How does an antibody hold on to a surface that is greasy in the middle and charged around the edge? That is the problem posed by this site on a NADAR family protein from an alphaproteobacterium. Most of the site is helical. Leu42, Leu43, Ala39, Ile84 and Trp76 offer hydrophobic surface that rewards close packing, while Glu47, Glu48, Arg70, Arg87 and Asp25 carry charges that want a partner, or at least no clash. A good binder has to satisfy both at once, often with neighbouring side chains.

Target protein: MSGERFTFFWSGPFSQWHKSPFSLDGILYNTAEQYMMHAKALLFGDEEMAARILEAREPRDQKALGRRVRGFDEAWWNAQARDIVYRGNRAKFTTHRDLLSVLLATEGTIIVEASPLDTIWGIGLAADDPDAQDRTKWRGTNWLGEVLTRLRDDLLAEQRSGGIAELEARAARKAAGRGR

The binder is an antibody Fv, a heavy-chain and a light-chain variable domain. Residues are numbered sequentially along each chain as shown, not by an antibody numbering scheme.

Starting design: VH: QVQLVQSGAEVKKPGASVKVSCKASGYTFLSLLLHWVRQAPGQGLEWMGTILPLIGLPNYAQKFQGRVSMTRDTSTSTVYMELSSLRYEDTAVYYCARLDRYAKRRSGGGGRTQSNYWGQGTLVTVSS VL: QSVLTQPASVSGSPGQSITISCTGTSSDFGRNYHVSWYQQHPGKAPKLMIYEFSKRPSGVSSRFSGSKSGNTASLTISGLQAEDEADYYCFSSRGGMNAVFGGGTKLTVL

A model of the two together, with the target as the first chain:
């Protein structure tokens, strides 16, 4: 029980609301929230709301529009939501080198959204609540923390593989060329 | 604007499969939820399911679960519907379509007229 | 699978108003569902006439209107014209889930 280490957040780089422009499949998004809400609107065929979400600059407005998506089905959304959030965050963290570094520096911890009000994407507790250190007392499922932890681990594994490939490419350039 | 152009008519034997394509021309392909609908000769419209091209996610009508597969290829802006174990009653015109809400956008903007339209239809005839 | 019930046919004379009904269950007409109306002329793909129960797409004549009362959606065509002779389908959908067409109504203009 006490062997787990946590990286808590509620704001900053790990927040869905963090300004982090990225392109995914040719569409420009300014936050992970915008991607999430755009995909939600399209999942339920609400094309009007999808267009409004892409036009909304502020994450507060993006979320508010997402709450108004017509045709919404909670079970279908819950079945898809974590994969959607993973896809958006992967694009976000791989587009911005500074954000990638912050994410990878959490290695060895479980990433936790310490949101007192969000019992699905967060734990329903603030980071300074003593109960936040004991996951058996969490009041939420930490879906965003789960997604970010998985993404971090995937990217660390890819960096290790890519690092080997980069060393091989440097060796090949050194063997073939002279200073540039 | 956006057009939905389907593959040509097909004749198949019972027990075979058919794969119908639907190409969306235009850059709004990833901003759509596409439906598949069929119409047997002299009959009404029958909904078969959807695909969300943004993430490649299908959702099938219960009647077709297990026999239908819907996929997409983002590089060609194309969706596919494959129906297997064909029967004589599967003879129909198959449509891809936007059946979602009309999205009213500001005038002069691209995309303000793409809220609902249909492909030209693909006749699939199942005969021995 | 839900069934939306439409009359098999309706008729009217030029200039009259006619109404086509589409009756479902409360699950077909819940707050998260959308009902649309499609017009289909012989040999052609359907055309959207009404969406979200009562909204008209641009380019559709104001002679077409839609309404809802309880579990019945209605399409009303005023000032009936010869070109309105077609098949009409209601369609109910919850974001591509539980979607269904009505059986269709043949409108004859006498």
């Amino acid at each position: 029980m006490s062997g787990e280490r946590f990286t808590f957040f509620w704001s900053g780089p790990f927040s869905q609301w963090h300004k982090s422009p990225f392109s995914l499949d040719g569409i420009l998004y300014n936050t992970a929230e915008q991607y999430m809400m755009h995909a939600k609107a399209l999942l339920f065929g609400d094309e009007e709301m999808a267009a409004r979400i892409l036009e909304a600059r502020e994450p507060r407005d993006q979320k508010a529009l997402g709450r108004r998506v017509r045709g919404f089905d909670e079970a279908w959304w819950n079945a898809q939501a974590r994969d959607i959030v993973y896809r958006g965050n992967r694009a976000k963290f791989t587009t911005h080198r500074d954000l990638l570094s912050v994410l990878l520096a959490t290695e060895g911890t479980i990433i936790v959204e310490a949101s007192p009000l969000d019992t699905i994407w967060g734990i329903g507790l603030a980071a300074d609540d003593p109960d936040a250190q004991d996951r058996t007392k969490w009041r939420g499922t930490n879906w965003l923390g789960e997604v970010l932890t998985r993404l971090r681990d995937d990217l660390l594994a890819e960096q290790r593989s890519g690092g080997i490939a980069e060393l091989e490419a440097r060796a090949a350039r050194k063997a073939a060329g002279r200073g540039r | 604007q956006v057009q939905l152009v389907q593959s040509g008519a097909e004749v198949k034997k019972p027990g075979a499969s058919v794969k119908v394509s639907c190409k969306a021309s235009g850059y709004t392909f990833l901003s759509l939820l596409l439906h598949w609908v069929r119409q047997a000769p002299g009959q009404g419209l029958e909904w078969m399911g959807t695909i969300l091209p943004l993430i490649g996610l299908p959702n099938y009508a219960q009647k077709f679960q297990g026999r239908v597969s819907m996929t997409r290829d983002t590089s060609t802006s194309t969706v596919y519907m494959e129906l297997s174990s064909l029967r004589y009653e599967d003879t129909a015109v198959y449509y891809c379509a936007r059946l979602d809400r009309y999205a009213k956008r500001r005038s002069g903007g691209g995309g303000r007229t793409q809220s609902n339209y249909w492909g030209q239809g693909t006749l699939v005839t199942v005969s021995s | 699978q839900s069934v939306l019930t439409q009359p098999a046919s309706v008729s009217g004379s030029p200039g009259q108003s006619i109404t086509i009904s589409c009756t479902g269950t409360s699950s077909d007409f819940g707050r998260n569902y959308h009902v649309s109306w499609y017009q289909q002329h012989p040999g052609k793909a359907p055309k959207l006439m009404i969406y979200e129960f009562s909204k008209r797409p641009s380019g559709v004549s104001s002679r077409f209107s839609g309404s809802k009362s309880g579990n019945t959606a209605s399409l009303t065509i005023s000032g009936l014209q010869a070109e309105d002779e077609a098949d009409y389908y209601c369609f109910s959908s919850r974001g591509g889930m539980n979607a269904v067409f009505g059986g269709g109504t043949k409108l004859t203009v006498l």

Everything here is computed: interfaces were modelled, and binding effects were predicted from those models, not measured. Each variant is compared with the running best, and its replacements are kept only if it takes over that role.

What happens if heavy-chain L32S/I55F changes two residues that meet the target's helices? In the starting design, heavy-chain Leu32 only grazes the target's Glu47, while heavy-chain Ile55 packs against Ile84 and Arg87. The variant is predicted to bind more tightly, and both replacements are carried forward. Ser32 now hydrogen-bonds to Glu47, and Phe55 keeps the old contacts while adding Ala39. A likely reason is that a polar group suits the glutamate and a larger aromatic ring covers more of the greasy surface, though the pair was tested together and the credit can't be divided.

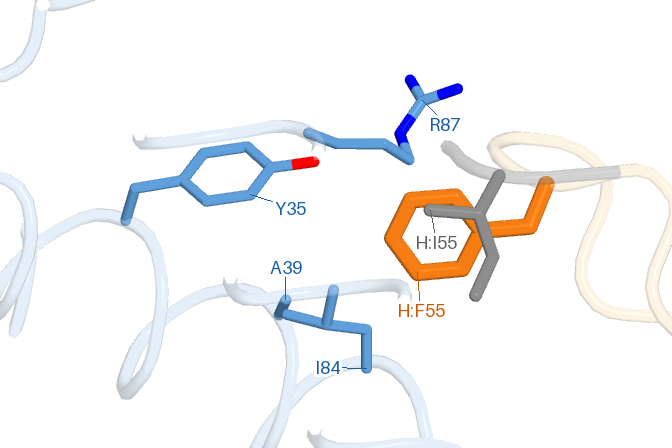
Heavy-chain I55F beside the target's Tyr35, Ala39, Ile84 and Arg87, with the old side chain in gray, the new one in orange and the target's residues in blue. These views use one predicted model apiece and draw its polar contacts as dashes; the text goes by what most predictions agree on, which may be fewer bonds.

Can a longer, greasier side chain replace a polar one in the light chain, as in N32M? Light-chain Asn32 packs on the target's Gly71, and its side chain hydrogen-bonds to the backbone of Phe72. This variant ranks worse, so Asn32 stays. Met32 has no steady contact with the target in the model. The likely cost is the lost hydrogen bond, which methionine's side chain is poorly suited to replace.

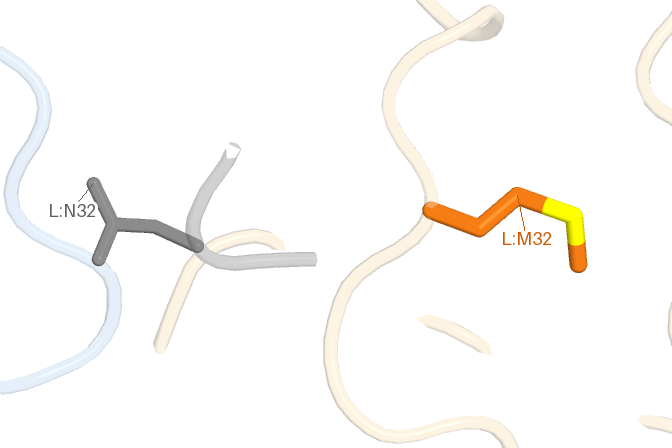
Light-chain N32M, with the old binder laid onto the new pose and no target residue close enough to be drawn.

Does a negative charge in the third heavy-chain loop matter? The D100A replacement tests this at heavy-chain Asp100, which sits near the target's Glu47 in the running best. Predicted binding is stronger, and Ala100 is kept. The alanine makes only slight contact with Glu47, so the gain probably comes from what is gone: two negative charges no longer face each other.

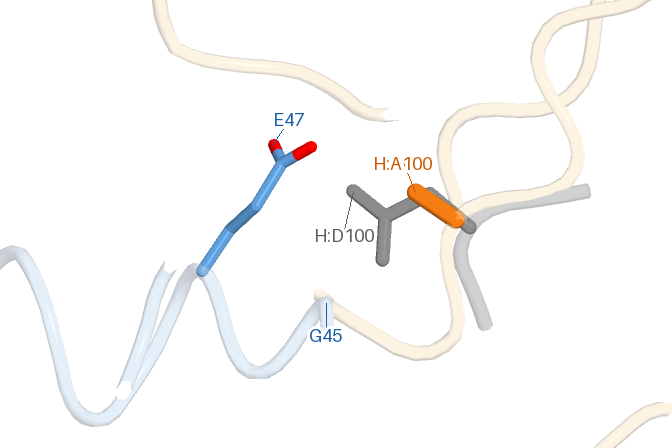
Heavy-chain D100A near the target's Gly45 and Glu47.

How do lysine and tyrosine fare in the second heavy-chain loop? F55K/L57Y replaces heavy-chain Phe55, which packs on the target's Ala39, Ile84 and Arg87, and heavy-chain Leu57, which packs on Trp76 and Gln80. There is a large predicted loss, and neither replacement is kept. The model can't place either new side chain with confidence. Lysine brings a positive charge to a hydrophobic patch that also holds Arg87, a plausible source of trouble, but the variant doesn't separate its effect from tyrosine's.

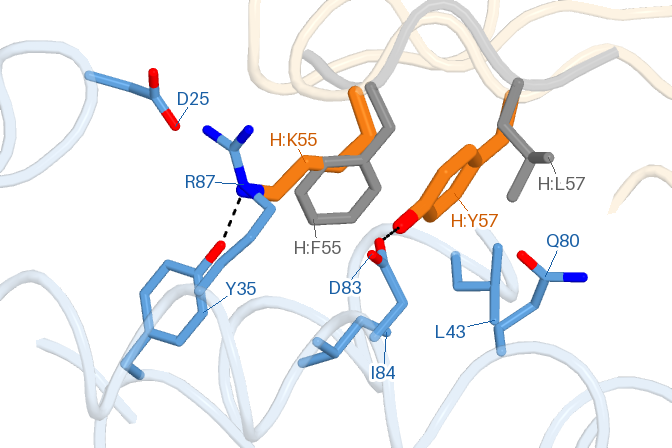
Heavy-chain F55K and L57Y near the target's Asp25, Tyr35, Leu43, Gln80, Asp83, Ile84 and Arg87.

If phenylalanine serves at heavy-chain position 55, would it also serve next door? L54F/Y102I puts one at heavy-chain Leu54, which packs on the target's Asp25, and swaps heavy-chain Tyr102, which lightly touches Gly45 and Arg70, for isoleucine. The pair ranks far worse and is dropped. Phe54 packs on Tyr35 and Leu42 rather than Asp25, and Ile102 packs on Arg70. Since both new side chains find partners, the contacts alone don't explain so large a drop.

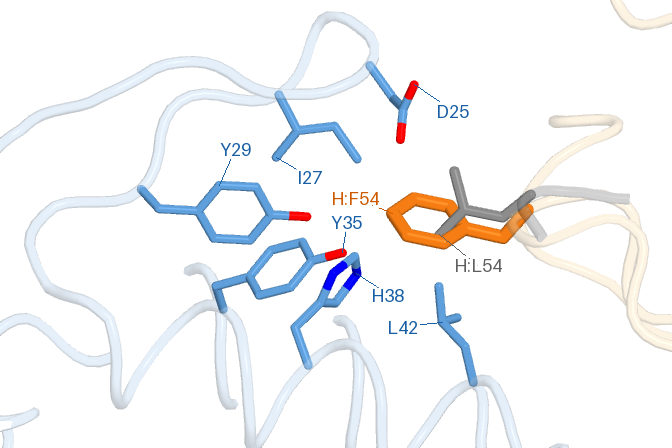
Heavy-chain L54F near the target's Asp25, Ile27, Tyr29, Tyr35, His38 and Leu42.

Is the serine at heavy-chain position 32 doing useful work? S32A removes its hydroxyl, which hydrogen-bonds to the target's Glu47, and light-chain G96H adds a ring where a glycine just brushes Phe44. Together they are predicted to bind more weakly, so Ser32 and Gly96 remain. Ala32 keeps only a faint contact with Glu47, and His96 a faint one with Gly45. Losing the hydrogen bond is a reasonable suspect, but the histidine could share the blame.

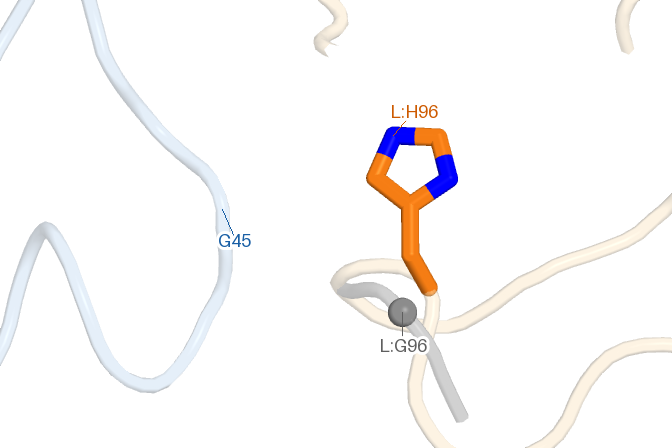
Light-chain G96H near the target's Gly45.

What does a negative charge do in the greasy centre? Heavy-chain Leu52 packs on the target's Leu42 and Leu43, and L52E replaces it with glutamate. Predicted binding is much weaker, and Leu52 stays. The glutamate has no confident placement in the model. A charged group gains little from two leucines and pays to give up water, which probably accounts for much of the loss.

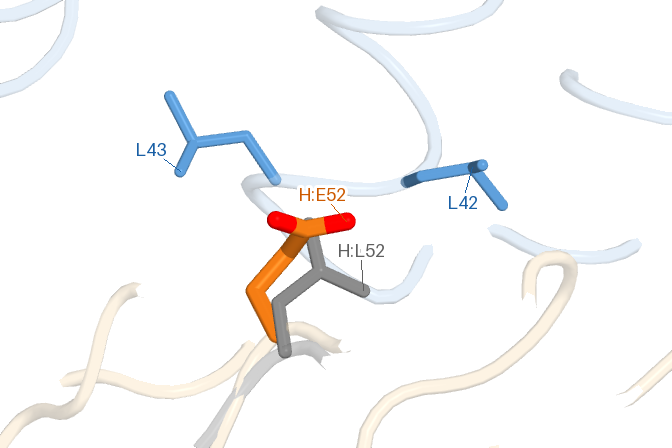
Heavy-chain L52E near the target's Leu42 and Leu43.

Does it matter where a side chain branches, if its size and greasiness hold constant? L33I asks this at heavy-chain Leu33, which packs on the target's Gly45. The variant ranks worse, and Leu33 is retained. Ile33 spreads itself thinly, with light touches on Leu42, Leu43 and Gly45. Because the two side chains are isomers, the difference is probably one of shape.

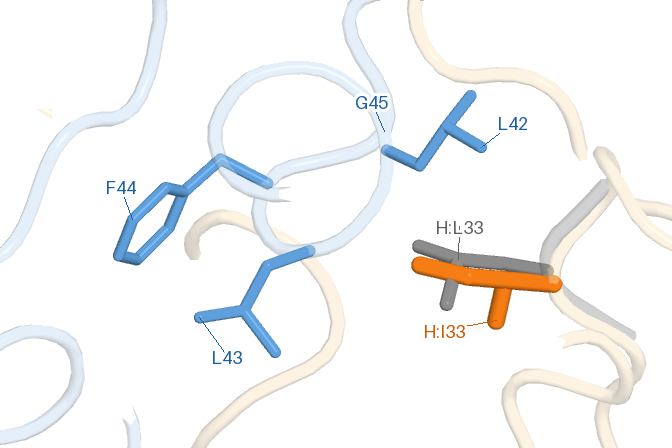
Heavy-chain L33I near the target's Leu42, Leu43, Phe44 and Gly45.

And the same swap at heavy-chain position 54? Leu54 packs on the target's Asp25, and L54I moves the branch point closer to the backbone. Here there is a predicted gain, and Ile54 joins the running best. It still packs on Asp25 and now reaches Leu42 as well. The isoleucine shape seems to suit this spot, adding a hydrophobic partner without adding bulk.

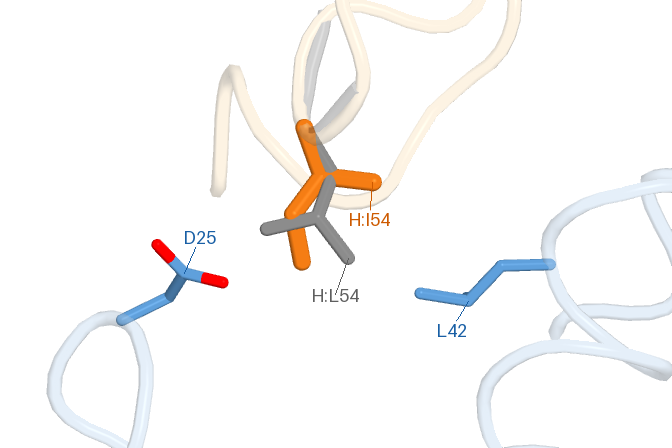
Heavy-chain L54I near the target's Asp25 and Leu42.

How much rests on the third light-chain loop? R94N/M97L changes two of its residues. Light-chain Arg94 forms a salt bridge with the target's Asp73, packs on Gly71 and Asp73, and hydrogen-bonds to the backbone of Phe72; light-chain Met97 packs on Phe44, Asp73 and Trp76. The variant is predicted to bind far more weakly and is set aside. Asn94 only skims Phe44, Gly71 and Asp73, while Leu97 keeps Asp73 and Trp76 but loses Phe44. The missing salt bridge may weigh most, since asparagine has no charge, but the two replacements aren't separated.

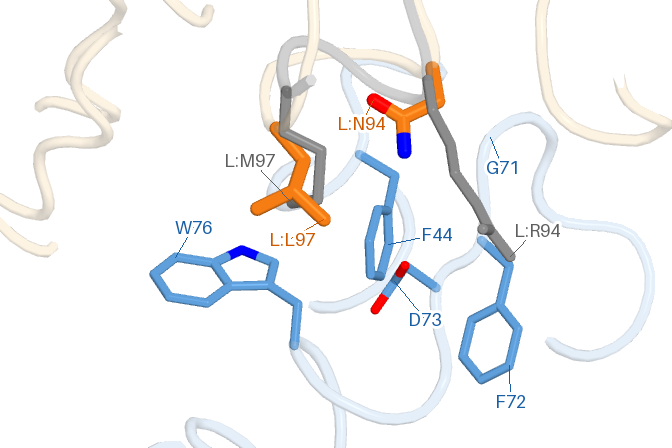
Light-chain M97L and R94N near the target's Phe44, Gly71, Phe72, Asp73 and Trp76.

What if two hydrophobic anchors shrink or turn polar together? L33N/F55A alters heavy-chain Leu33, on the target's Gly45, and heavy-chain Phe55, on Ala39, Ile84 and Arg87. Predicted binding is sharply reduced, and both originals stay. Asn33 and Ala55 make only marginal contacts, and the whole pose shifts. Less hydrophobic surface is the likely common cause, with no way to say which loss counts more.

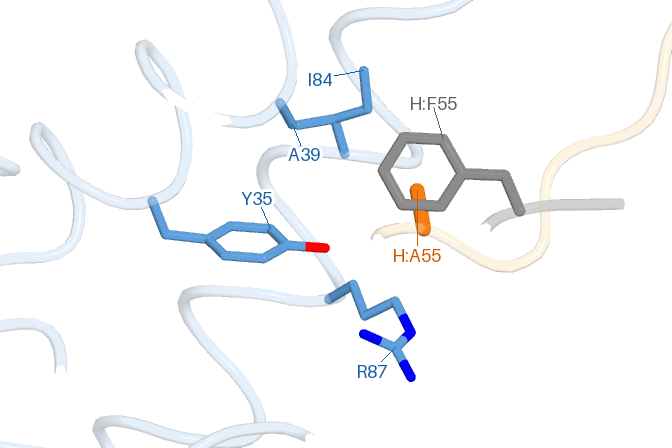
Heavy-chain F55A near the target's Tyr35, Ala39, Ile84 and Arg87.

Can small changes at the rim and beyond matter? S31T adds a methyl group to heavy-chain Ser31, which packs on the target's Leu42, and S115R puts an arginine at heavy-chain Ser115, which has no steady target contact. The variant ranks better, and both replacements are carried forward. Yet Thr31 packs on Leu42 just as serine did, and Arg115 still lacks a steady contact. The listed contacts don't explain the gain.

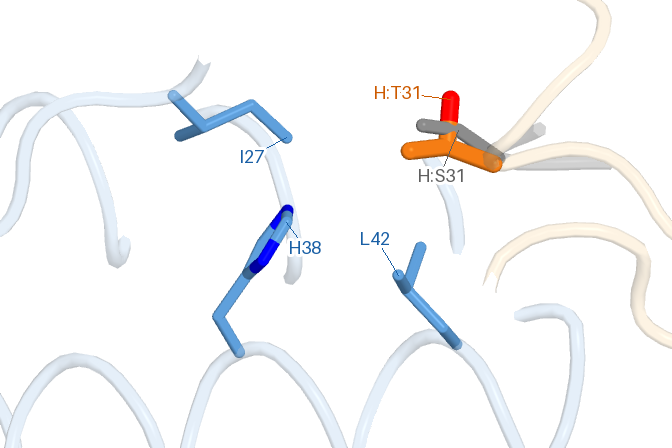
Heavy-chain S31T near the target's Ile27, His38 and Leu42.

Would an aromatic ring do more against a tryptophan? Heavy-chain Asn59 packs on the target's Trp76, and N59F offers it a phenyl group. Predicted binding is about level with the running best, so Asn59 stays. Phe59 packs on Trp76 too. Elsewhere, heavy-chain Tyr102 gains Asp46, while heavy-chain Ile54 loses Leu42 and light-chain Asn32 loses Gly71, so gains and losses may simply offset.

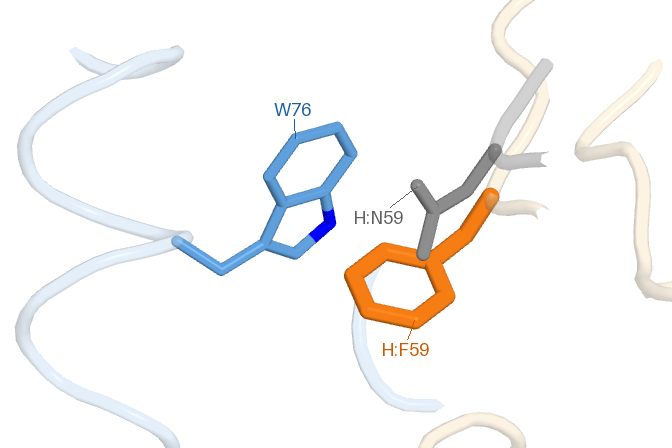
Heavy-chain N59F near the target's Trp76.

Does the preference at heavy-chain position 54 hold up in reverse? I54L restores leucine in the updated background, where Ile54 packs on the target's Asp25 and Leu42. It is predicted to bind more weakly, and Ile54 remains. Leu54 keeps Asp25 but loses Leu42, mirroring the earlier swap and again pointing to side-chain shape.

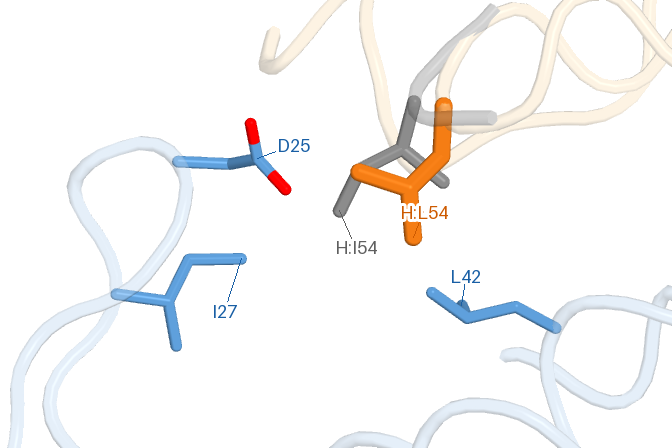
Heavy-chain I54L near the target's Asp25, Ile27 and Leu42.

Is heavy-chain Arg101 worth its positive charge? It lightly touches the target's Phe44, Arg70 and Gly71, and R101I removes the charge. Predicted binding is essentially unchanged, and Arg101 stays. Ile101 has no steady contact, though the backbone of heavy-chain Ala103 now hydrogen-bonds to Arg70. An arginine near another arginine probably had little to lose.

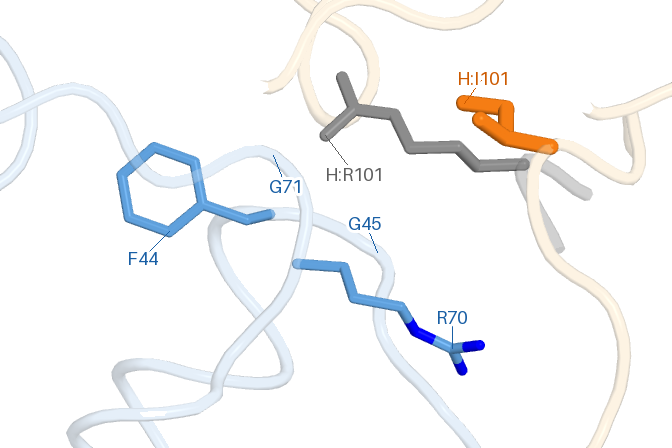
Heavy-chain R101I near the target's Phe44, Gly45, Arg70 and Gly71.

What do greasy side chains do where the model shows no steady contact? K104V/R94L replaces heavy-chain Lys104 and light-chain Arg94, neither of which holds the target steadily in the current running best, even though Arg94 did in an earlier model. The variant ranks about the same and isn't adopted. Val104 lightly touches the target's Glu47, Leu94 finds nothing, and heavy-chain Tyr102 picks up Gly45 and Asp46. With so little contact to lose, a flat result is unsurprising.

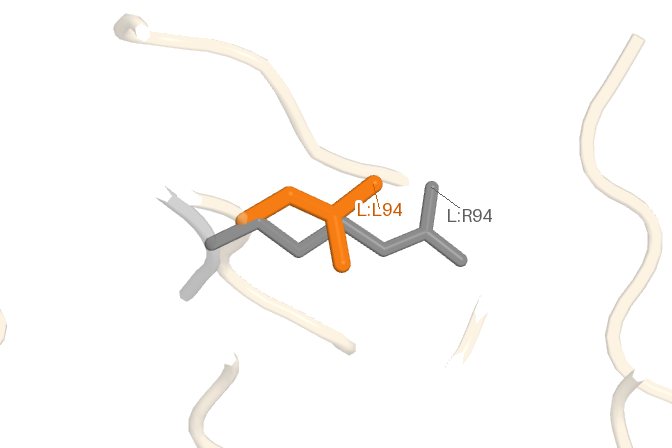
Light-chain R94L, with no target residue close enough to be drawn.

The last running best is therefore the overall best: the starting design plus heavy-chain S31T/L32S/L54I/I55F/D100A/S115R. It is predicted to bind far more tightly than the start, and its interface is modelled with confidence.

Final design: VH: QVQLVQSGAEVKKPGASVKVSCKASGYTFLTSLLHWVRQAPGQGLEWMGTILPIFGLPNYAQKFQGRVSMTRDTSTSTVYMELSSLRYEDTAVYYCARLARYAKRRSGGGGRTQRNYWGQGTLVTVSS VL: QSVLTQPASVSGSPGQSITISCTGTSSDFGRNYHVSWYQQHPGKAPKLMIYEFSKRPSGVSSRFSGSKSGNTASLTISGLQAEDEADYYCFSSRGGMNAVFGGGTKLTVL

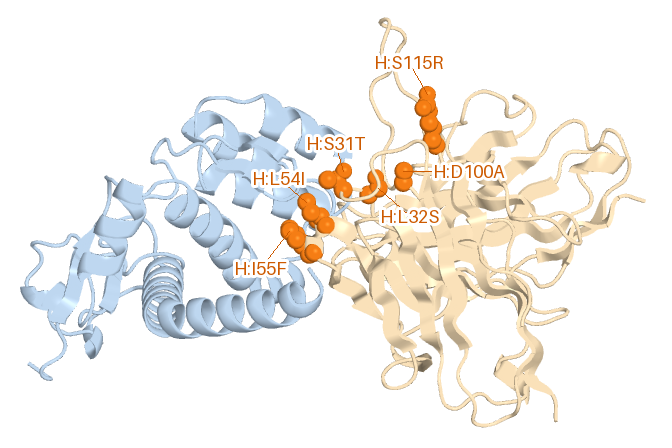
The whole final complex, with the target in pale blue, the binder in pale orange and the side chains that differ from the start as orange spheres.

So what does this target want from a binder? The predictions favor a hydrophobic core from the heavy chain: leucine at 52 against Leu42 and Leu43, leucine rather than isoleucine at 33 against Gly45, isoleucine rather than leucine at 54 against Asp25 and Leu42, and probably a large aromatic at 55 over Ala39, Ile84 and Arg87. Leu57 and Asn59 cover Trp76, where phenylalanine at 59 does about as well. Around that core, polarity should match the target. Serine at heavy-chain 32 can hydrogen-bond to Glu47, and heavy-chain Arg98 and Arg112 are modelled in salt bridges with Glu47 and Glu48, although neither arginine was tested by replacement. Light-chain Asn32 is worth keeping, and Met97 probably is too. The case for light-chain Arg94 is mixed, since its contact comes and goes between models. What to avoid is clearer: a negative charge at heavy-chain 100 beside Glu47, a glutamate at 52, and, with less certainty because other replacements came along, a lysine at 55 or a phenylalanine at 54.